The target was an archaeal protein of the MoaD/ThiS family, whose members are small sulfur carriers with a ubiquitin-like fold. Its binding site lay across a sheet and the adjoining loops.

Target sequence: MKVRIEFYATLREKYGKSIEVECDSTLRGAFMAAAEKLGKDFLKEVFDERGNFRDDRIITVNGRNIKDEMIEKLSENARIAVFPPVAGG

Starting binder, a helical miniprotein of 70 residues: PSKQEITAAVERAVAQHIKQMGDRPVDDSDAFHYVMDVLEDSGLLMDFQKYFSGSEMFKLILALKKKLQQ

Modelled complex:
Amino acid sequence: MKVRIEFYATLREKYGKSIEVECDSTLRGAFMAAAEKLGKDFLKEVFDERGNFRDDRIITVNGRNIKDEMIEKLSENARIAVFPPVAGG
Amino acid sequence: PSKQEITAAVERAVAQHIKQMGDRPVDDSDAFHYVMDVLEDSGLLMDFQKYFSGSEMFKLILALKKKLQQ
């Protein structure tokens, strides 16, 4: 399926405004596909050292923060947003 | 900018998006991303993140969208 990952602030400077990726229906799969285009260092922006989604920054799917709901499956053309850590981070 | 000033900027961005859509439905996800782009371009996105959690940001945008469409 096709999804769009949109970057903000310092991530926009580093990775551009957005990318489209072909992935399975999972958020993890979308980020893995993004790393294939952006480089493996991108994974450090979204996964912690244990491989869990980072919780020190905002990650949303269709505007919904992943901390509020367990996003098990993405919809076709889902819009994912990734923000850097706040202020001084 | 104060929290009140950021909230006003978010409201203005939501209002602008609603106006652009005219009679067409205003999708929640599209409104969220429109506001984020406006705040990014205005240099206010970091200030928005300073005062609002990710969950609060979406809820604020949806509440303002509902208010402004009444």

Target Tyr8, Ile58 and Phe83 formed a hydrophobic center, bordered by the charged Glu6, Arg12, Asp68 and Arg79 and by the loop from Asn62 to Arg64. The binder met this surface with helices 2, 3 and 4. All structures and effects on binding were computed by modelling and scoring the interface, and none was measured. Each step modified the incumbent, the best design up to that point.

## Step 1: Ser29 and Phe32

S29G/F32M underperformed the starting design by a wide margin in silico. Binder Ser29 had rested against target Asn62, and Phe32 against target Thr60, Gly63 and Phe83. The variant could not be placed reliably. Glycine may have loosened helix 2, and methionine lacks a flat ring to lay over the target's glycine.

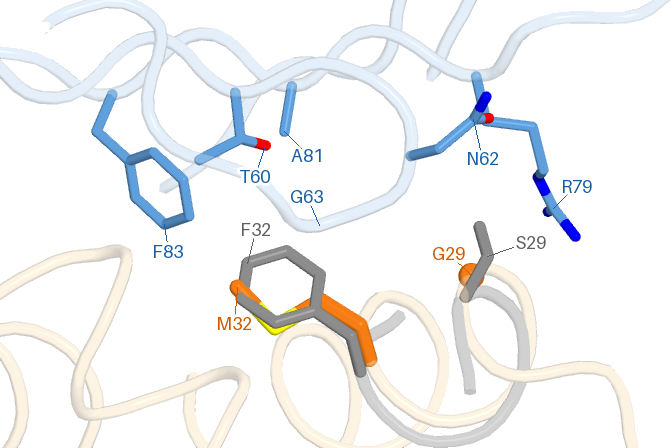
S29G/F32M near target Thr60, Asn62, Gly63 and Phe83, with old side chains in gray, new ones in orange and target residues in blue. Dashes in these pictures mark polar contacts in a single prediction; some don't hold up in repeat predictions, and the text doesn't count them.

## Step 2: Asp30 and His33

D30W/H33Y was far inferior by the score. Binder Asp30 had formed a salt bridge with target Arg79, while His33 hydrogen-bonded to target Glu6 and Tyr8. No dependable complex emerged. Tryptophan removed the charge, and both larger rings may have crowded this polar patch.

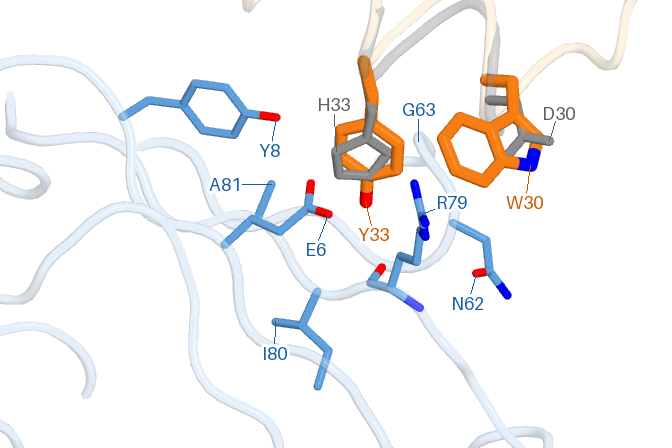
D30W/H33Y beside target Glu6, Tyr8 and Arg79.

## Step 3: Ser29 and Gln49

S29R/Q49R was expected to reduce affinity greatly. Binder Ser29 had touched target Asn62, and Gln49 had lain against target Phe83 and Val86. Long cationic side chains may have suited these neutral contacts poorly, but the binding mode was too uncertain to tell.

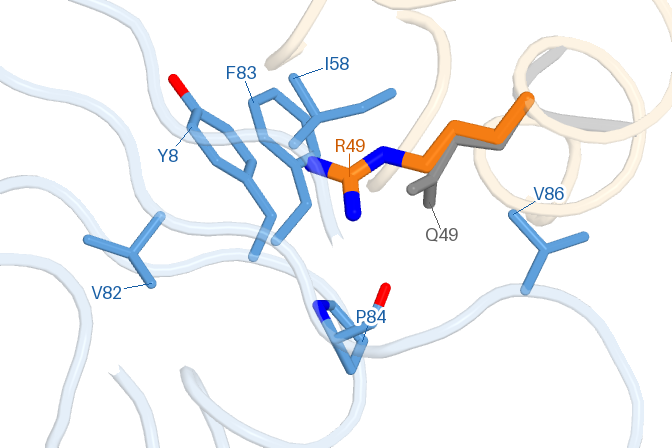
Q49R laid onto the earlier design's pose, near target Ile58, Phe83 and Val86.

## Step 4: Ser55 and Phe58

S55G/F58E heavily underperformed in silico, with no credible bound arrangement. Glycine removed the hydroxyl of binder Ser55, a residue that had hydrogen-bonded to target Asp68. Glutamate replaced the ring that had covered target Gly63 and Arg64, and any attraction to that arginine apparently could not offset the losses.

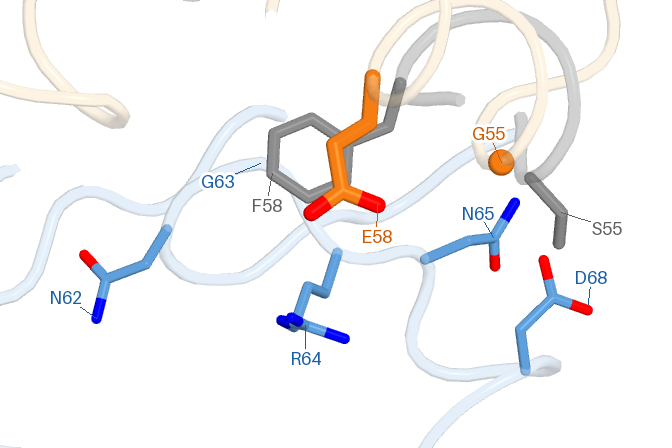
S55G/F58E with target Gly63, Arg64 and Asp68.

## Step 5: Met36 and Glu40

By the score, M36L/E40K was much inferior to the incumbent. Binder Met36 had nestled against target Tyr8 and Phe83, while Glu40 hydrogen-bonded to the backbone of target Ala9 and lay against Arg12. The variant's placement was unresolved. Lysine would plausibly repel that arginine, although branched leucine could also have fitted badly.

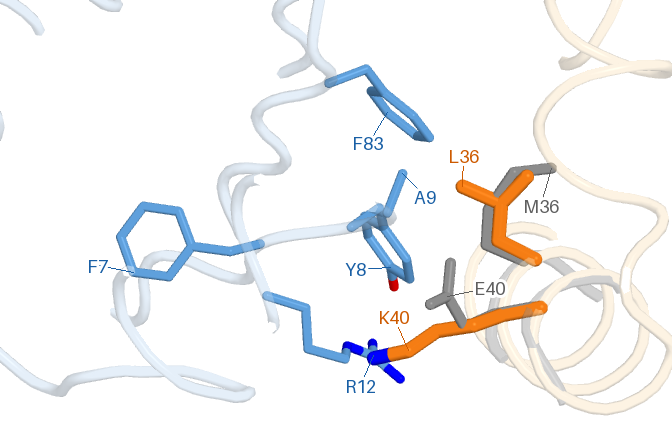
M36L/E40K superimposed on the earlier pose, with target Tyr8, Ala9, Arg12 and Phe83.

## Step 6: Ser55 and Phe58

A large drop in affinity was predicted for S55N/F58S, which had no trustworthy docked structure. Serine was probably too small to replace binder Phe58 over target Gly63 and Arg64. Asparagine could still form hydrogen bonds, but whether it reached target Asp68 was unknown.

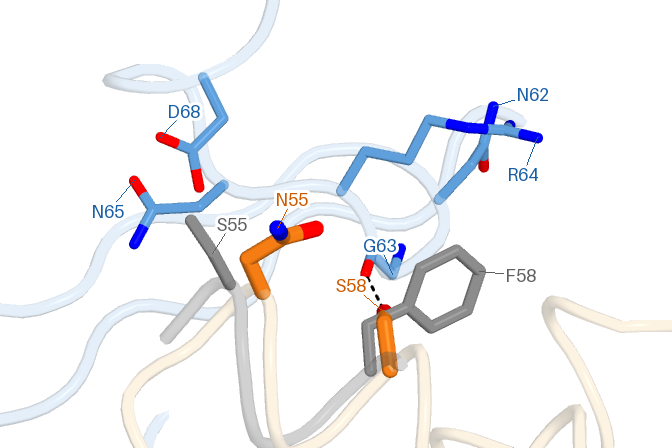
S55N/F58S near target Gly63, Arg64 and Asp68.

## Step 7: His33 and Phe58

H33D/F58E scored as far inferior and left the binding mode undefined. Aspartate put a negative charge where binder His33 had bonded to target Glu6, inviting repulsion. The binder also lost its aromatic cover for target Gly63 and Arg64, so either substitution could have been responsible.

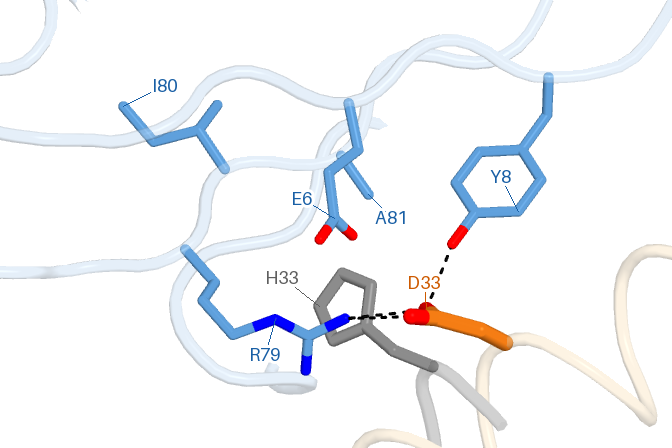
H33D among target Glu6, Tyr8 and Arg79.

## Step 8: Asp37 and Leu45

D37N/L45E underperformed severely in silico. Binder Asp37 had sat near the like charge of target Glu6, but neutralizing it also gave up a salt bridge with target Arg12. Binder Leu45 had contacted target Tyr8 and Phe83, where burying a carboxylate would probably be costly. The new contacts could not be established.

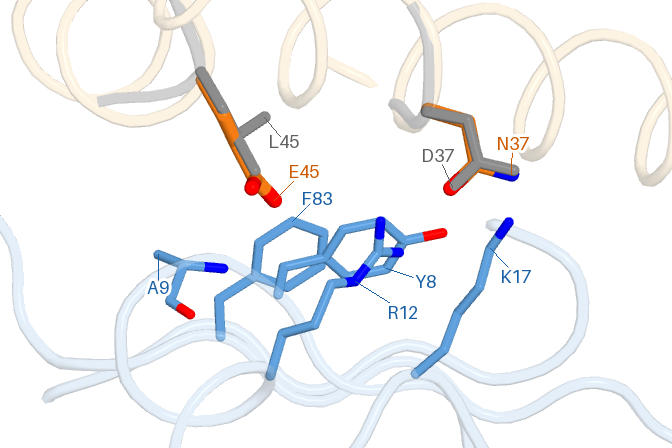
D37N/L45E mapped onto the earlier pose, beside target Tyr8, Arg12 and Phe83.

## Step 9: Ser53 and Ser55

S53N/S55Q was expected to reduce affinity sharply, and no convincing complex formed. Binder Ser53, in a loop, had only grazed target Ile58, whereas Ser55 had bonded to target Asp68. The larger amides may have disturbed that bond or the turn into helix 4.

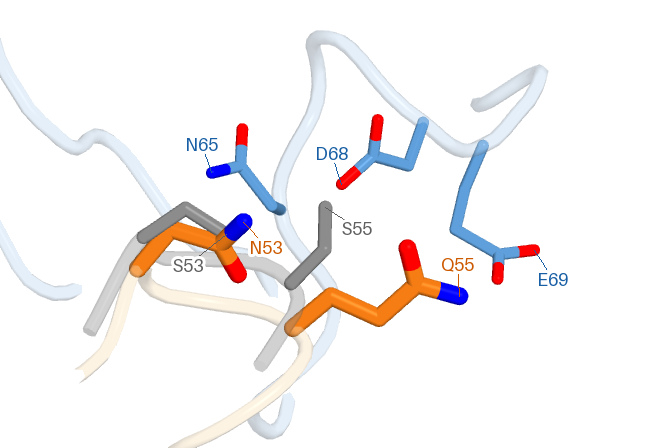
S53N/S55Q with target Asn65, Asp68 and Glu69.

## Step 10: Met57 and Phe58

M57Y/F58Y was inferior by the score. Binder Tyr57 kept methionine's contact with target Ile58 and added Phe83, while Tyr58 still covered target Gly63 and Arg64. Binder Asp37 also no longer sat close to target Glu6. These contacts did not explain the decline, though partly burying new hydroxyls could have carried a cost.

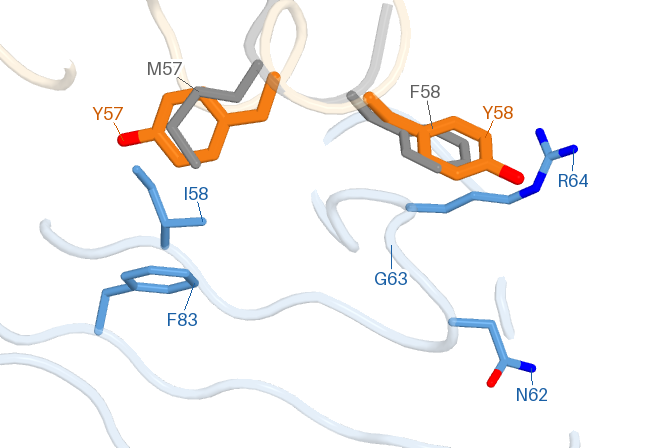
M57Y/F58Y alongside target Ile58, Gly63, Arg64 and Phe83.

## Step 11: Phe32 and His33

In silico, F32N/H33M greatly underperformed the incumbent and could not be positioned with confidence. Asparagine offered little to replace the binder's ring against target Gly63 and Phe83. Methionine was unlikely to reproduce histidine's hydrogen bonds to target Glu6 and Tyr8.

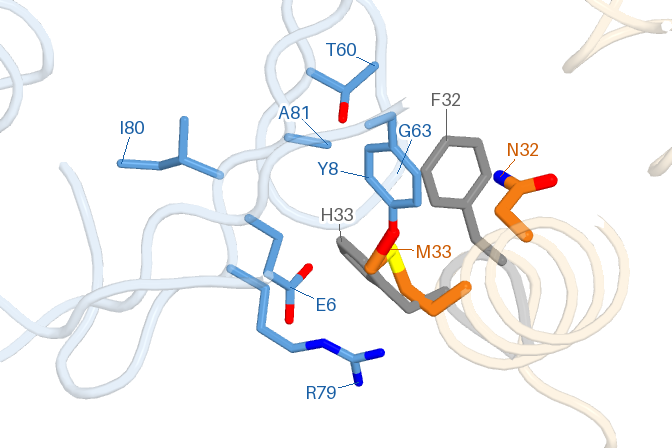
F32N/H33M near target Glu6, Tyr8, Thr60 and Gly63.

## Step 12: Gln49 and Phe58

Q49R/F58R was expected to reduce affinity. Binder Arg49 traded contacts with target Phe83 and Val86 for one with Ile58 and a hydrogen bond to the Pro84 backbone. Binder Arg58 stayed over target Gly63 and Arg64 and bonded to the Asn62 backbone, but brought its charge close to Arg64. Binder Phe32 also lost target Phe83. Repulsion and lost packing may have outweighed the new bonds.

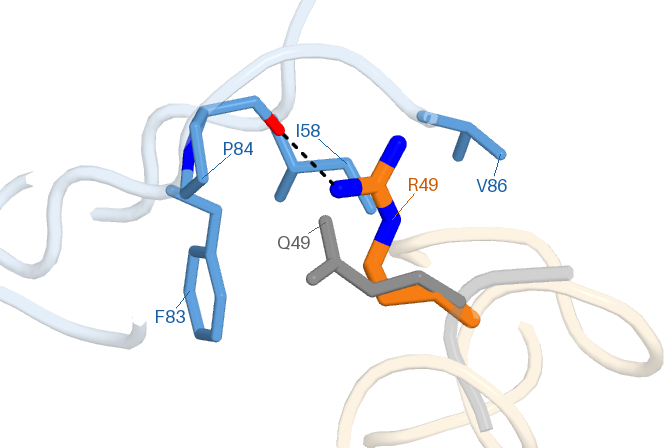
Q49R with target Ile58, Phe83, Pro84 and Val86.

## Step 13: Ala15 and Glu40

A15R/E40D outperformed the starting design in silico and became the incumbent. Binder Asp40 kept glutamate's contacts with the target's Ala9 backbone and Arg12, while adding a salt bridge to that arginine and packing against Tyr8. Binder Met46 gained target Pro84, and Asp37 was no longer near target Glu6.

Position 15, on binder helix 1, made no consistent target contact before or after. A better-placed carboxylate on the shorter side chain at 40 was therefore the likelier explanation, although neither substitution was tested alone.

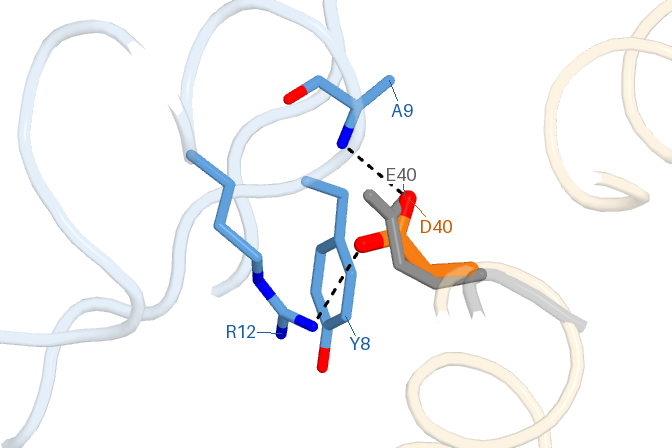
E40D beside target Tyr8, Ala9 and Arg12.

## Step 14: Gln49 and Ile61

Q49L/I61V was expected to enhance affinity further, and both substitutions were carried forward. Binder Gln49 had by then touched target Ile58, Phe83 and Val86. Leucine kept the latter two, plausibly matching their nonpolar surfaces better than an amide did.

Binder Met57 gained target Phe83, while Phe32 lost target Thr60 and His33 lost its hydrogen bond to target Tyr8. Neither residue at binder position 61 engaged the target steadily, but an indirect effect through helix packing remained possible.

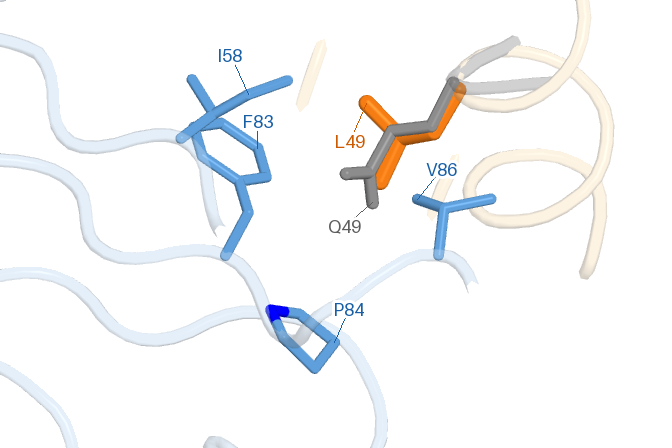
Q49L near target Ile58, Phe83 and Val86.

## Step 15: Leu45 and Phe58

L45G/F58M was far inferior to the new incumbent by the score. Binder Gly45 lost leucine's contacts with target Tyr8 and Phe83, and Met58 reached target Gly63 but no longer Arg64. Binder His33 regained its bond to target Tyr8 and Leu49 picked up Pro84, which apparently did not make up for the thinner packing.

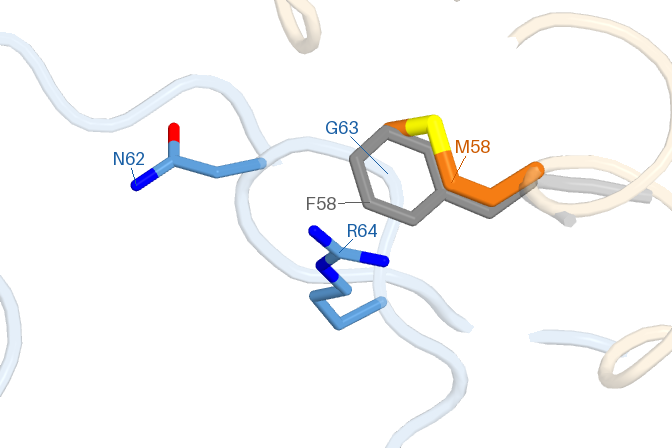
F58M at target Asn62, Gly63 and Arg64.

## Step 16: Phe32 and His33

F32T/H33F underperformed by a large margin in silico. Binder Thr32 no longer held target Gly63 or Phe83. Binder Phe33 touched target Glu6, Asn62 and Arg79 but lacked histidine's hydrogen bond to Glu6. Target Ile58 also exchanged binder Met57 for Leu49 as its partner. A phenyl ring one position along seemed a poor substitute for the original pair.

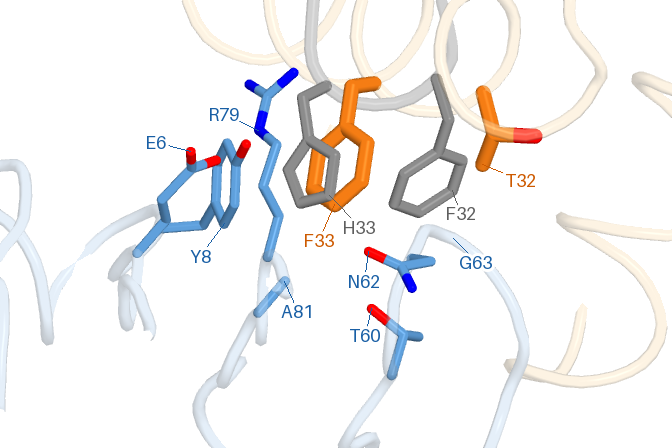
F32T/H33F among target Glu6, Asn62, Gly63 and Arg79.

## Step 17: His33 and Ser55

Much lower affinity was predicted for H33E/S55R. Binder Glu33 formed salt bridges with target Arg4 and Arg79, but replaced the hydrogen bond to Glu6 with a close approach of like charges. Binder Arg55 merely leaned on target Asp68, where serine had hydrogen-bonded. The new ion pairs apparently could not compensate.

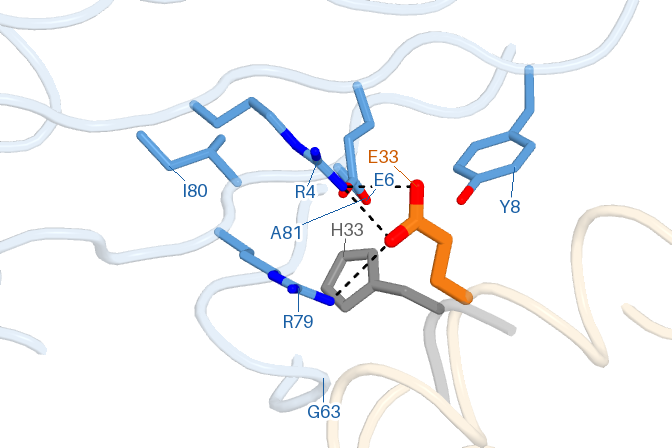
H33E with target Arg4, Glu6 and Arg79.

## Step 18: Ser29 and Phe32

S29M/F32L proved greatly inferior by the score and gave no reliable binding geometry. Methionine may have been too bulky where binder Ser29 met target Asn62. Leucine preserved hydrophobicity, but perhaps not the flat shape with which binder Phe32 covered target Gly63 and Phe83.

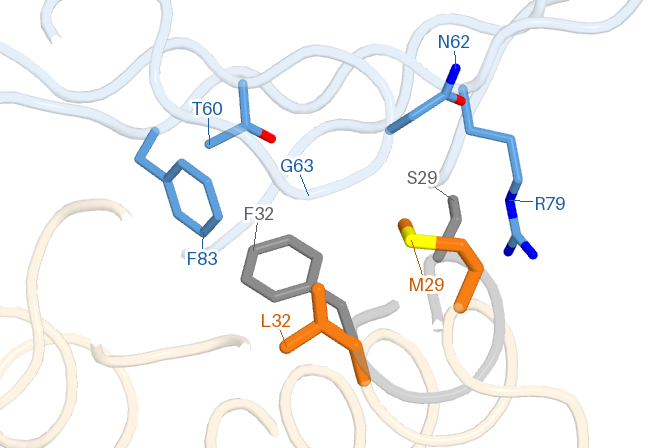
S29M/F32L beside target Asn62, Gly63 and Phe83.

## The resulting design

The best design came from step 14 and carried A15R/E40D/Q49L/I61V. It far outperformed the start in silico, and its interface was predicted with confidence.

Final sequence: PSKQEITAAVERAVRQHIKQMGDRPVDDSDAFHYVMDVLDDSGLLMDFLKYFSGSEMFKLVLALKKKLQQ

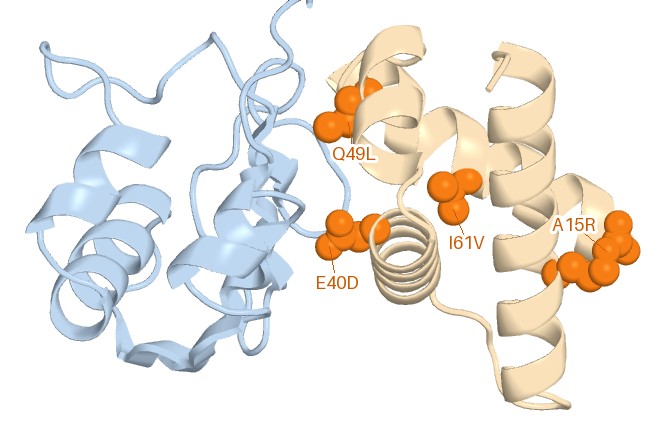
The whole final complex, with the target in pale blue, the binder in pale orange and side chains that differ from the start as orange spheres.

## What the predictions favored

Because substitutions always came in pairs, preferences at single positions were inferences. At the center, the predictions favored nonpolar binder side chains around target Phe83: Met36 and Leu45 toward Tyr8, Leu49 toward Val86, and Met57 toward Ile58. They also favored phenylalanine at binder positions 32 and 58, over target Gly63, as every variant replacing either underperformed.

At the rim, they favored binder Asp37 and Asp40 against target Arg12, Asp30 against target Arg79, and His33 bonded to target Glu6. Small serines were preferred at binder positions 29 and 55, beside target Asn62 and Asp68 respectively.

The changes to avoid, by these predictions, were charge or glycine at binder position 45, an acid at 33 beside target Glu6, and cations at 40 or 58 facing target arginines. New polar contacts did not rescue variants that also gave up central packing or existing hydrogen bonds while bringing like charges together.